A nanobody against a halobacterial BolA family protein

An arginine at the start of a helix marks this site on a BolA family transcriptional regulator from Halobacteria, reaching into a cluster of hydroxyl groups on the starting nanobody. The site continues along the helix to the exposed edge of a neighbouring strand.

Target sequence: MESQEVSERIESEMPDADVEVVEEDHEDERSDGAHFGVVVVSDGFEGMSRVDRHRAVYDALGEAMGGEIHAVEIRARTHDEAEG

Starting nanobody: EVQLQASGGGLVQPGGSLRLSCAASGITSSDYLMSWYRQAPGKQREVVATIYGPYFLDYQDSVEGRFTISRDMAKNTVYLQMNSLKPEDTAVYFCNAEVSGPPTQNYWGQGTQVTVSS

This is the structural model for those sequences.
């Protein structure tokens, strides 16, 4: 799965979100799936607990989790949290 | 009854390593976030590392690259591998489970002391 597809899945479920995706490990030849660093900035996270923010992003990635995506380092923040 | 049992703390020299464990029992949902927090004397408790499911990770900037959080789904246990330890890492470390629901539920383990001293 490519990093653009990761960002597109998240943006589809969270159209207000600014999403940045970086592929962190591209040299793994065992086909264990991809590792991504993902930053999601959305004011929709305002008032959400940390578990609910993580679940929202996890659900946006859907069935790719555990198969095509092996690991994600995730940061889910509001615009205020990201800038300051 | 939800119970979190943290262990693995100790005394190490700067540059050393420790591995913390947090065994969870009694959580009936797979929809929960596990975190390690730490609290140094006279300071507020702060989040250090977080894992949601087996793959969603987050780290405090000061520990990124040095600490690794992981989860053993079969043992229902979360680990914090702490490498390149520094004196400023000295604190009581607590594991936390945040379970989604109305309302969100938080559970805390007993603290385990980590001391990094030359």
């Amino acid at each position: 799965m490519e990093s653009q597809e990761v960002s597109e899945r998240i943006e589809s479920e969270m159209p207000d979100a600014d999403v940045e995706v970086v592929e962190e490990d591209h040299e793994d030849e065992r086909s264990d799936g991809a590792h991504f660093g993902v930053v999601v900035v959305s004011d929709g996270f305002e008032g959400m607990s940390r578990v609910d923010r993580h679940r929202a992003v996890y659900d946006a990635l859907g069935e790719a989790m555990g198969g095509e995506i092996h690991a994600v380092e995730i940061r889910a923040r509001t615009h205020d949290e990201a800038e300051g | 009854e939800v119970q979190l049992q943290a262990s693995g703390g100790g005394l190490v020299q700067p540059g050393g390593s420790l591995r913390l464990s947090c065994a969870a029992s009694g959580i009936t949902s797979s929809d929960y976030l596990m975190s390690w927090y730490r609290q140094a004397p006279g300071k507020q408790r702060e989040v250090v590392a977080t894992i949601y499911g087996p793959y969603f990770l987050d780290y405090q900037d000061s520990v990124e690259g040095r600490f690794t959080i992981s989860r053993d789904m079969a043992k229902n246990t979360v680990y914090l591998q702490m490498n390149s330890l520094k004196p400023e890492d000295t604190a009581v470390y607590f594991c936390n489970a945040e379970v989604s629901g109305p309302p969100t539920q938080n559970y805390w383990g007993q603290g385990t002391q980590v001391t990094v001293s030359s």

Every structure and outcome here reflects how a predictive model sees the interface, and none is a laboratory measurement. Residues are numbered sequentially along each chain, without an antibody numbering scheme. All replacements are in the binder, and each candidate is compared with the parent, the best design so far.

1. The replacements are Y to L at position 55 and L to I at 57 in CDR2, with S to R at 100 in CDR3. Y55 touches target M65, G66 and H70, L57 pairs with the target strand, and S100 hydrogen-bonds to target D52 and R55. The set is predicted to be harmful. No reliable pose emerges; arginine beside target R55 is one possible cause.

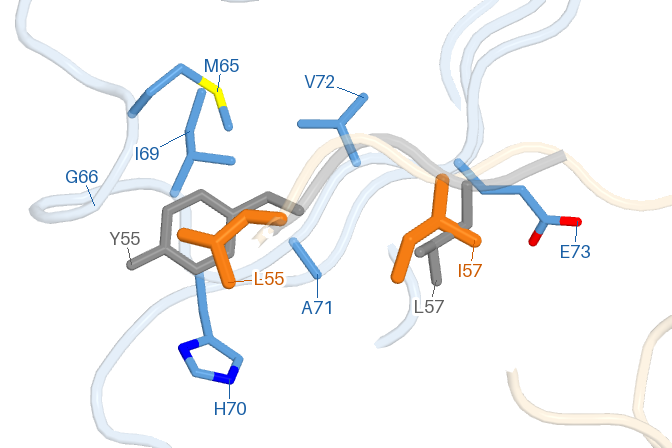
Y to L at 55 and L to I at 57 near target M65, H70 and V72, with old side chains gray, new ones orange and target residues blue. Only one of the repeated predictions is pictured each time, with dashes for its possible hydrogen bonds; a bond that most other predictions lack is treated as absent in the text.

2. This candidate combines G to K at position 53, L to M at 57 and S to A at 100. G53 has no steady partner, L57 bonds to the backbone of target V72 and I74, and S100 meets target V51, D52 and R55. The combination is predicted to be very helpful and becomes the parent. K53 lies against target Y58, M57 preserves the strand pairing, and A100 keeps only target V51. Lysine's long hydrocarbon stem may suit the aromatic ring, though no replacement is isolated.

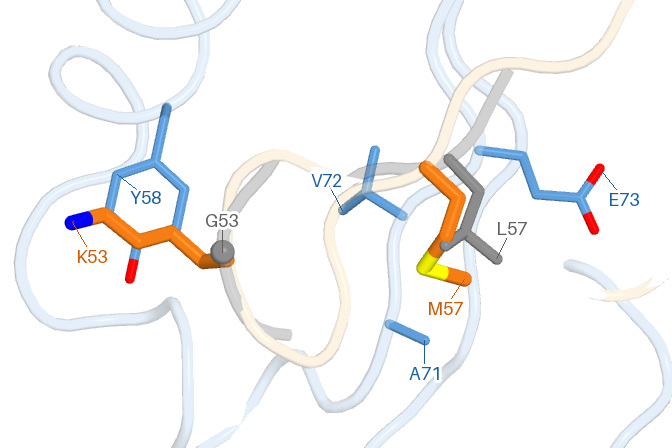
L to M at 57 and G to K at 53, with target Y58, A71 and V72.

3. K to S at position 53 and Y to K at 55 alter residues resting on target Y58 and on target H70 and A71, respectively. The prediction is that they are very harmful. The binder has no dependable placement, perhaps because both packing surfaces are disturbed at once.

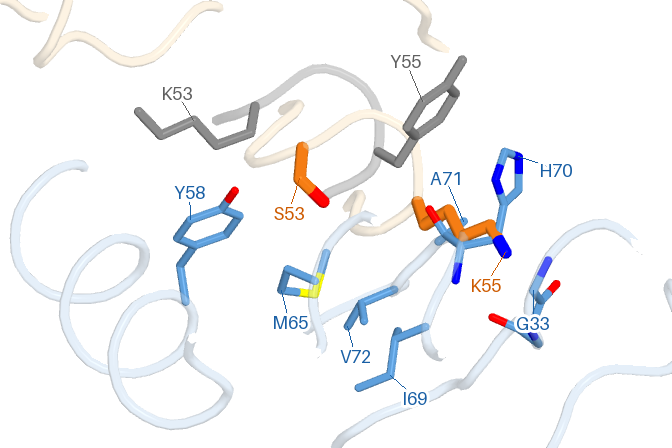
Y to K at 55 and K to S at 53, overlaid on the parent's pose near target Y58, H70 and A71.

4. L to A at position 33 and S to G at 35 in CDR1 accompany F to L at 56. L33 touches target R50, V51 and H54, S35 bonds to target R50, and F56 sits between the target's helix and strand. These are predicted to be harmless, with no gain, so the parent stays. L56 keeps phenylalanine's partners. Target R50 loses its bonds to binder positions 35 and 50 but gains a salt bridge with binder D58, which may compensate.

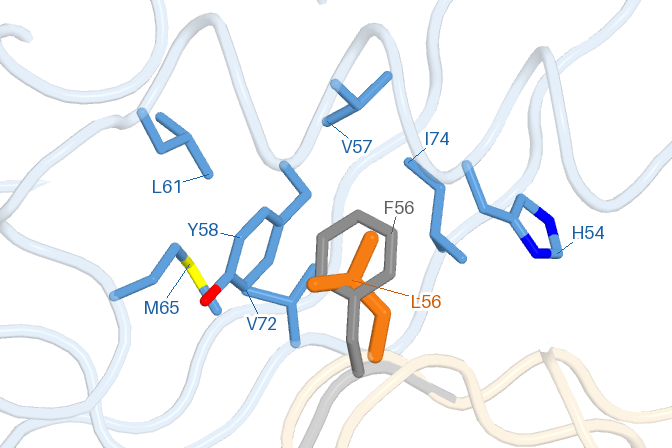
F to L at 56 among target H54, V57, Y58 and I74.

5. F to M at position 56 is paired with A to Y at 100. F56 fills a largely hydrophobic groove lined by target H54, V57, Y58, M65, V72 and I74, while A100 touches target V51. The pair is predicted to be very harmful. M56 misses target M65, Y100 moves to target R55, and hydrogen bonds to target R50 disappear. A poorer groove fit or extra bulk at 100 could be responsible.

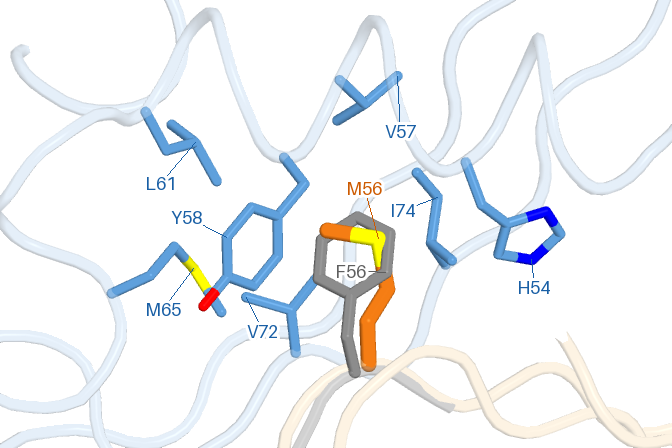
F to M at 56 beside target V57, Y58 and M65.

6. Here CDR2 receives Y to W at position 52, F to L at 56 and D to Q at 58. Y52 covers target V51, H54, R55 and Y58, F56 occupies the groove, and D58 bonds to target H54. Considerable harm is predicted. W52 keeps the same neighbours, but L56 loses target Y58 and M65, and Q58 loses the hydrogen bond. Since leucine was tolerated in candidate 4, the larger ring or the lost acid is more suspect.

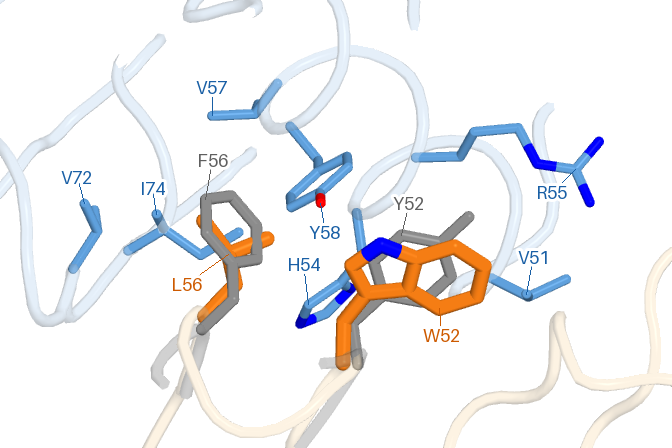
F to L at 56 and Y to W at 52, with target V51, H54, R55 and Y58.

7. The replacements Y to R at position 55, F to P at 56 and Y to H at 59 affect residues touching target H70, the groove and target E73, respectively. They are predicted to be severely harmful, leaving no credible pose. Proline restricts the backbone and may distort the segment that pairs with the target strand.

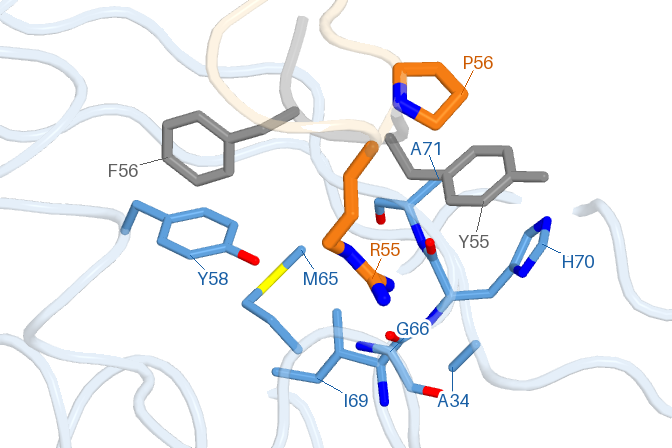
F to P at 56 and Y to R at 55, superimposed on the parent's pose near target Y58, M65 and H70.

8. S to A at position 35 removes a hydroxyl bonded to target R50, and Y to W at 55 enlarges the ring on target H70 and A71. This candidate is predicted to be harmless but no better, and the parent is kept. W55 retains both neighbours and the backbone bond to target V72. A35 loses its contact, suggesting that the serine's bond is dispensable.

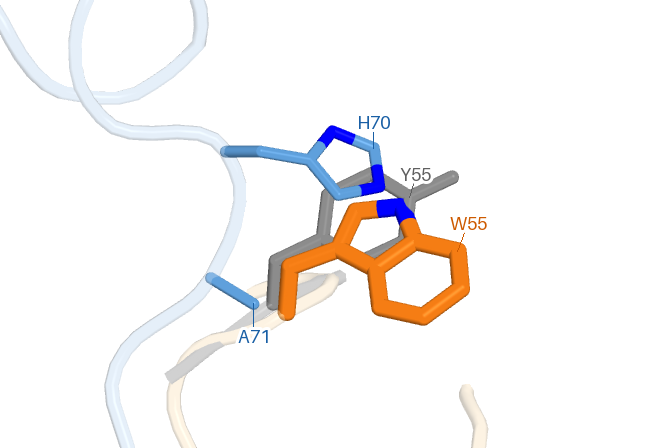
Y to W at 55 against target H70 and A71.

9. S to N at position 35 changes a partner of target R50, while F to E at 56 changes the groove's occupant. Together they are predicted to be very harmful. N35 still bonds to the arginine; E56 bonds to target H54 and the backbone of target Y58 but loses target V57 and M65. Those bonds probably cannot repay the cost of burying a charge.

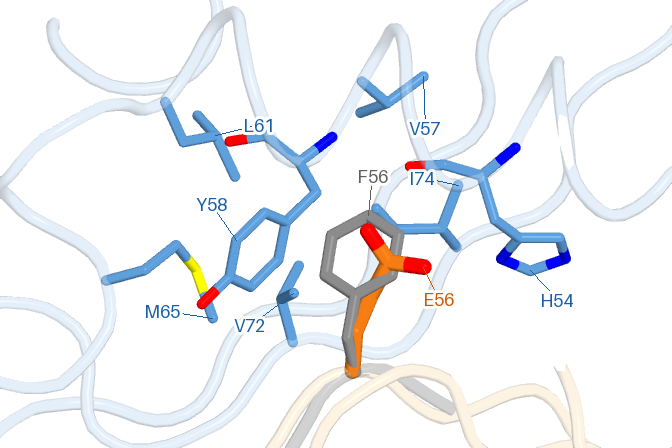
E in place of F at 56, amid target H54, V57, Y58 and M65.

10. This candidate carries T to R at position 50 and K to N at 53. Binder T50 meets target R50 and H54, and K53 rests on target Y58. The outcome is predicted to be strongly harmful, with no settled pose. Two facing arginines plausibly repel, and asparagine offers less packing surface than lysine.

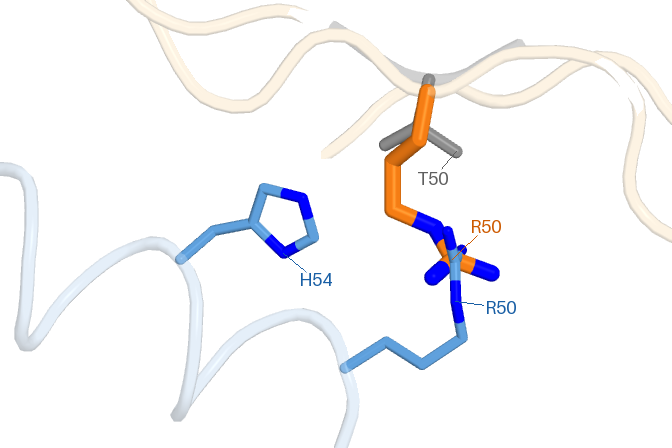
T to R at 50, laid onto the parent's pose beside target R50 and H54.

11. In CDR1, D to N at position 31 and S to K at 35 replace a salt bridge partner of target R55 and a hydrogen bond partner of target R50. Both together are predicted to be very harmful. No trustworthy pose remains to explain why, although a lysine near target R50 would bring like charges together.

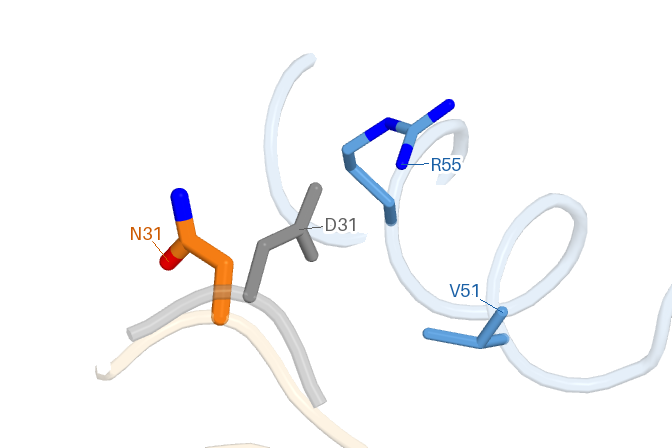
D to N at 31, overlaid on the parent's pose near target V51 and R55.

12. Y to V at position 55, Y to H at 59 and A to K at 100 change residues touching target H70 and A71, target E73, and target V51, respectively. The trio is predicted to be markedly harmful. Yet V55 keeps its partners, H59 adds bonds to target E73, and K100 bridges to target D52 while touching target R55. The contacts offer little explanation, beyond binder D58 now approaching the like charge of target E73.

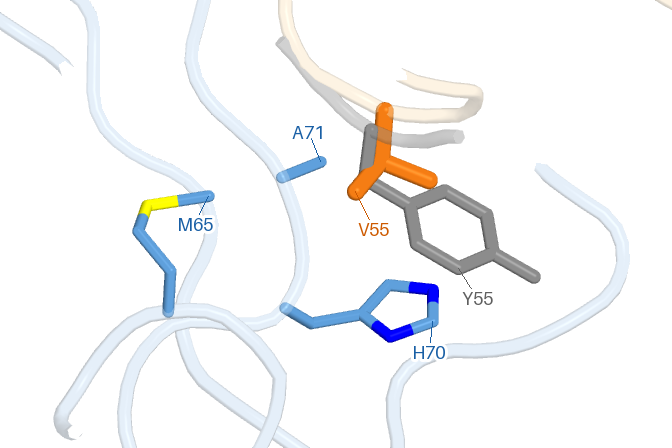
Y to V at 55 with target M65, H70 and A71.

13. D to Q at position 31 comes with L to A at 33. D31 forms a salt bridge with target R55, and L33 touches target R50, V51 and H54. The pair is predicted to be helpful and becomes the parent. Q31 only grazes the target, A33 keeps target V51, and binder D58 gains a salt bridge with target R50. That bridge also accompanied alanine in candidate 4, so a smaller residue may let the arginine reach the acid.

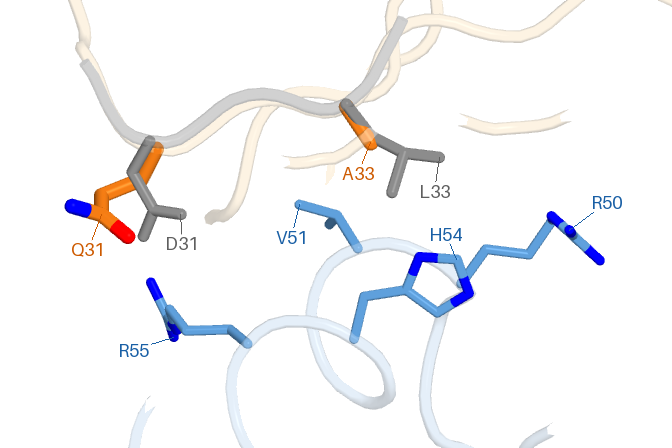
L to A at 33 and D to Q at 31, facing target R50, V51, H54 and R55.

14. The replacements are S to T at position 35, now only brushing target R50, and Y to D at 52, which spans the target helix from V51 to Y58. They are predicted to be very harmful. No convincing pose is found, probably because a short acid cannot cover the surface that the ring did.

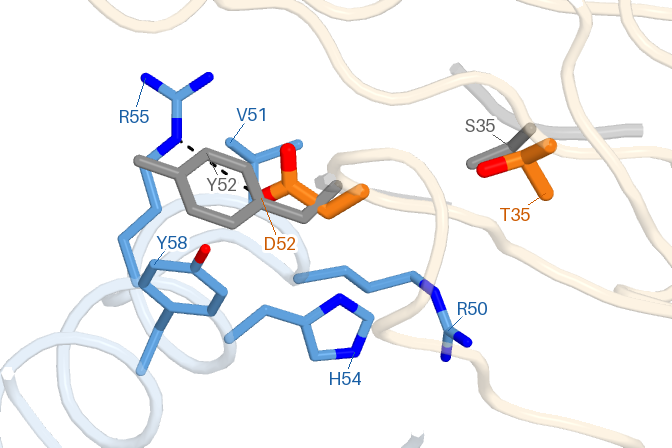
Y to D at 52 and S to T at 35, with target R50, V51, H54 and Y58.

15. F to D at position 56 and Y to D at 59 replace the rings in the groove and on target E73. The predicted effect is severely harmful, and the binder's placement becomes uncertain. One acid would enter hydrophobic surroundings and the other would face a like charge.

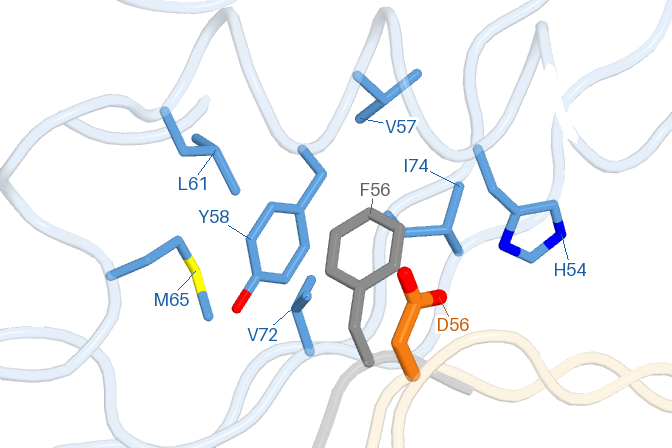
F to D at 56 near target V57, Y58, V72 and I74.

16. Q to D at position 31, A to L at 33 and K to G at 53 restore starting residues. Q31 barely reaches the target, A33 touches target V51, and K53 touches target Y58. The reversal is predicted to be very harmful. Old CDR1 contacts return, but binder D58 loses its bonds to target R50 and H54, and G53 has no partner. The drop exceeds the gain in candidate 13, suggesting that lysine matters too.

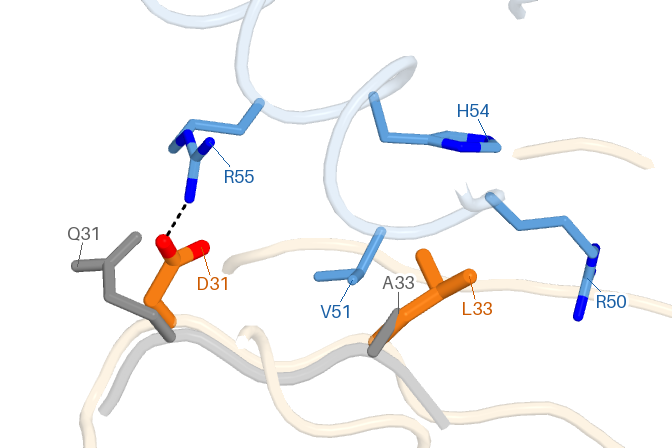
A to L at 33 and Q to D at 31 beside target R50, V51 and R55.

17. F to L at position 56 in the groove is joined by A to S at 100, which only skims target V51, D52 and R55. This is predicted to be harmful. S100 regains hydrogen bonds to target D52 and R55, while L56 loses target M65 and V72. Less complete filling of the groove may outweigh the polar gains.

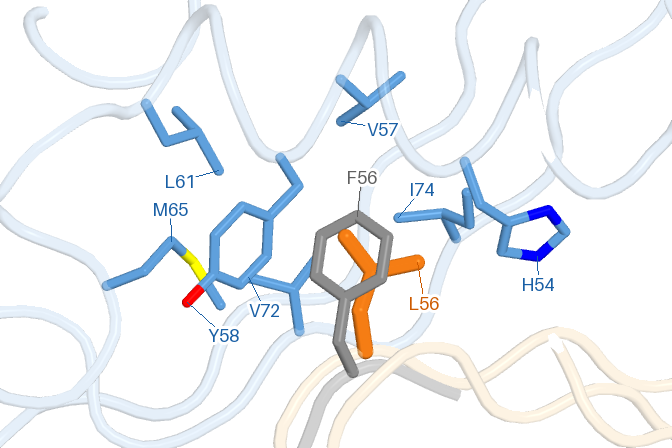
L in place of F at 56, with target M65, V72 and I74.

18. S to D at position 30 changes a residue without steady contacts, and D to E at 58 lengthens an acid bridging target R50, R75 and R77. Predicted to be helpful, the candidate becomes the parent. D30 makes no steady contact either. E58 keeps its bonds to target R50 and H54 and packs on target I74 and R75, giving up the other bridges. Longer reach may improve the geometry, though D30 could contribute through overall charge.

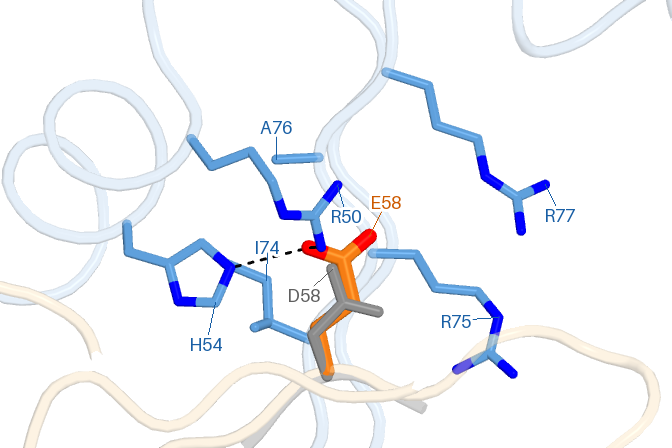
D to E at 58 among target R50, H54, I74, R75 and R77.

19. Y to H at position 55 alters the ring on target H70 and A71, and E to K at 98 reverses a charge bonded to the backbone of target R50 and V51. The pair is predicted to be very harmful and yields no reliable pose. A helix's first turn favours acids, so lysine probably suits it poorly.

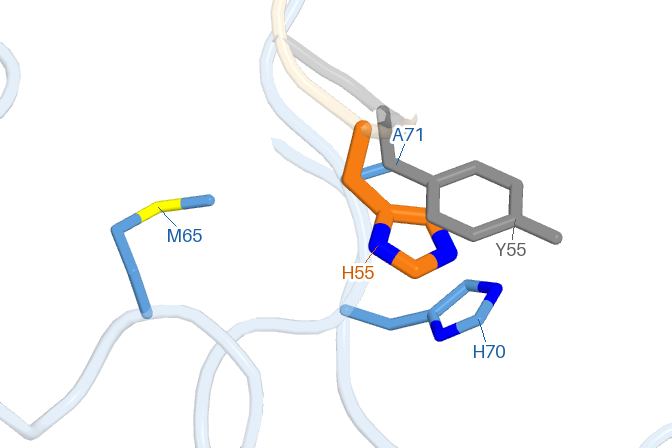
Y to H at 55, superimposed on the parent's pose near target M65, H70 and A71.

Candidate 18 is the best design overall, predicted to be far better than the start, with a confidently modelled interface. It carries the replacements of candidates 2, 13 and 18.

Final nanobody: EVQLQASGGGLVQPGGSLRLSCAASGITSDQYAMSWYRQAPGKQREVVATIYKPYFMEYQDSVEGRFTISRDMAKNTVYLQMNSLKPEDTAVYFCNAEVAGPPTQNYWGQGTQVTVSS

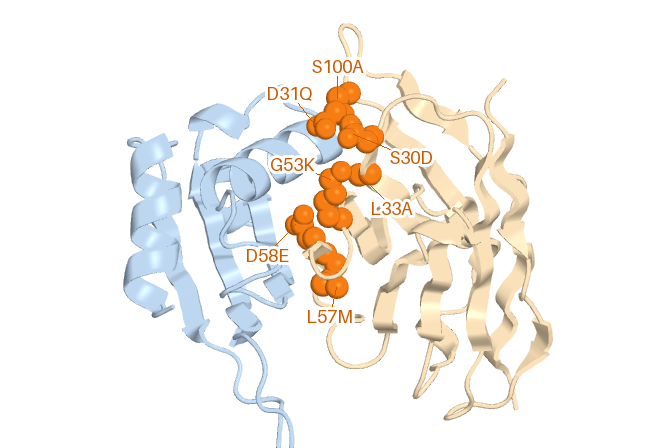
The final complex, with the target pale blue, the binder pale orange and side chains that differ from the start as orange spheres.

The predictions favour an interface carried mainly by CDR2. Binder positions 55, 57 and 59 bond through their backbones to target V72, I74 and R75. Position 56 needs a hydrophobic side chain for the groove, preferably phenylalanine, with leucine tolerated in one combination. Tyrosine at 52 and lysine at 53 cover the helix around target Y58, and a large aromatic ring suits 55.

Around target R50, the models favour glutamate at binder 58 and 98, threonine at 50 and a small residue at 33, while binder D61 pairs with target R75 and R77. Alanine is the favoured residue at 100. Although replacements were always tested in combination, the predictions argue against acids at 52 or 56, proline at 56, bulk at 100, and positive charges at 35, 50 or 98, close to the target's arginine.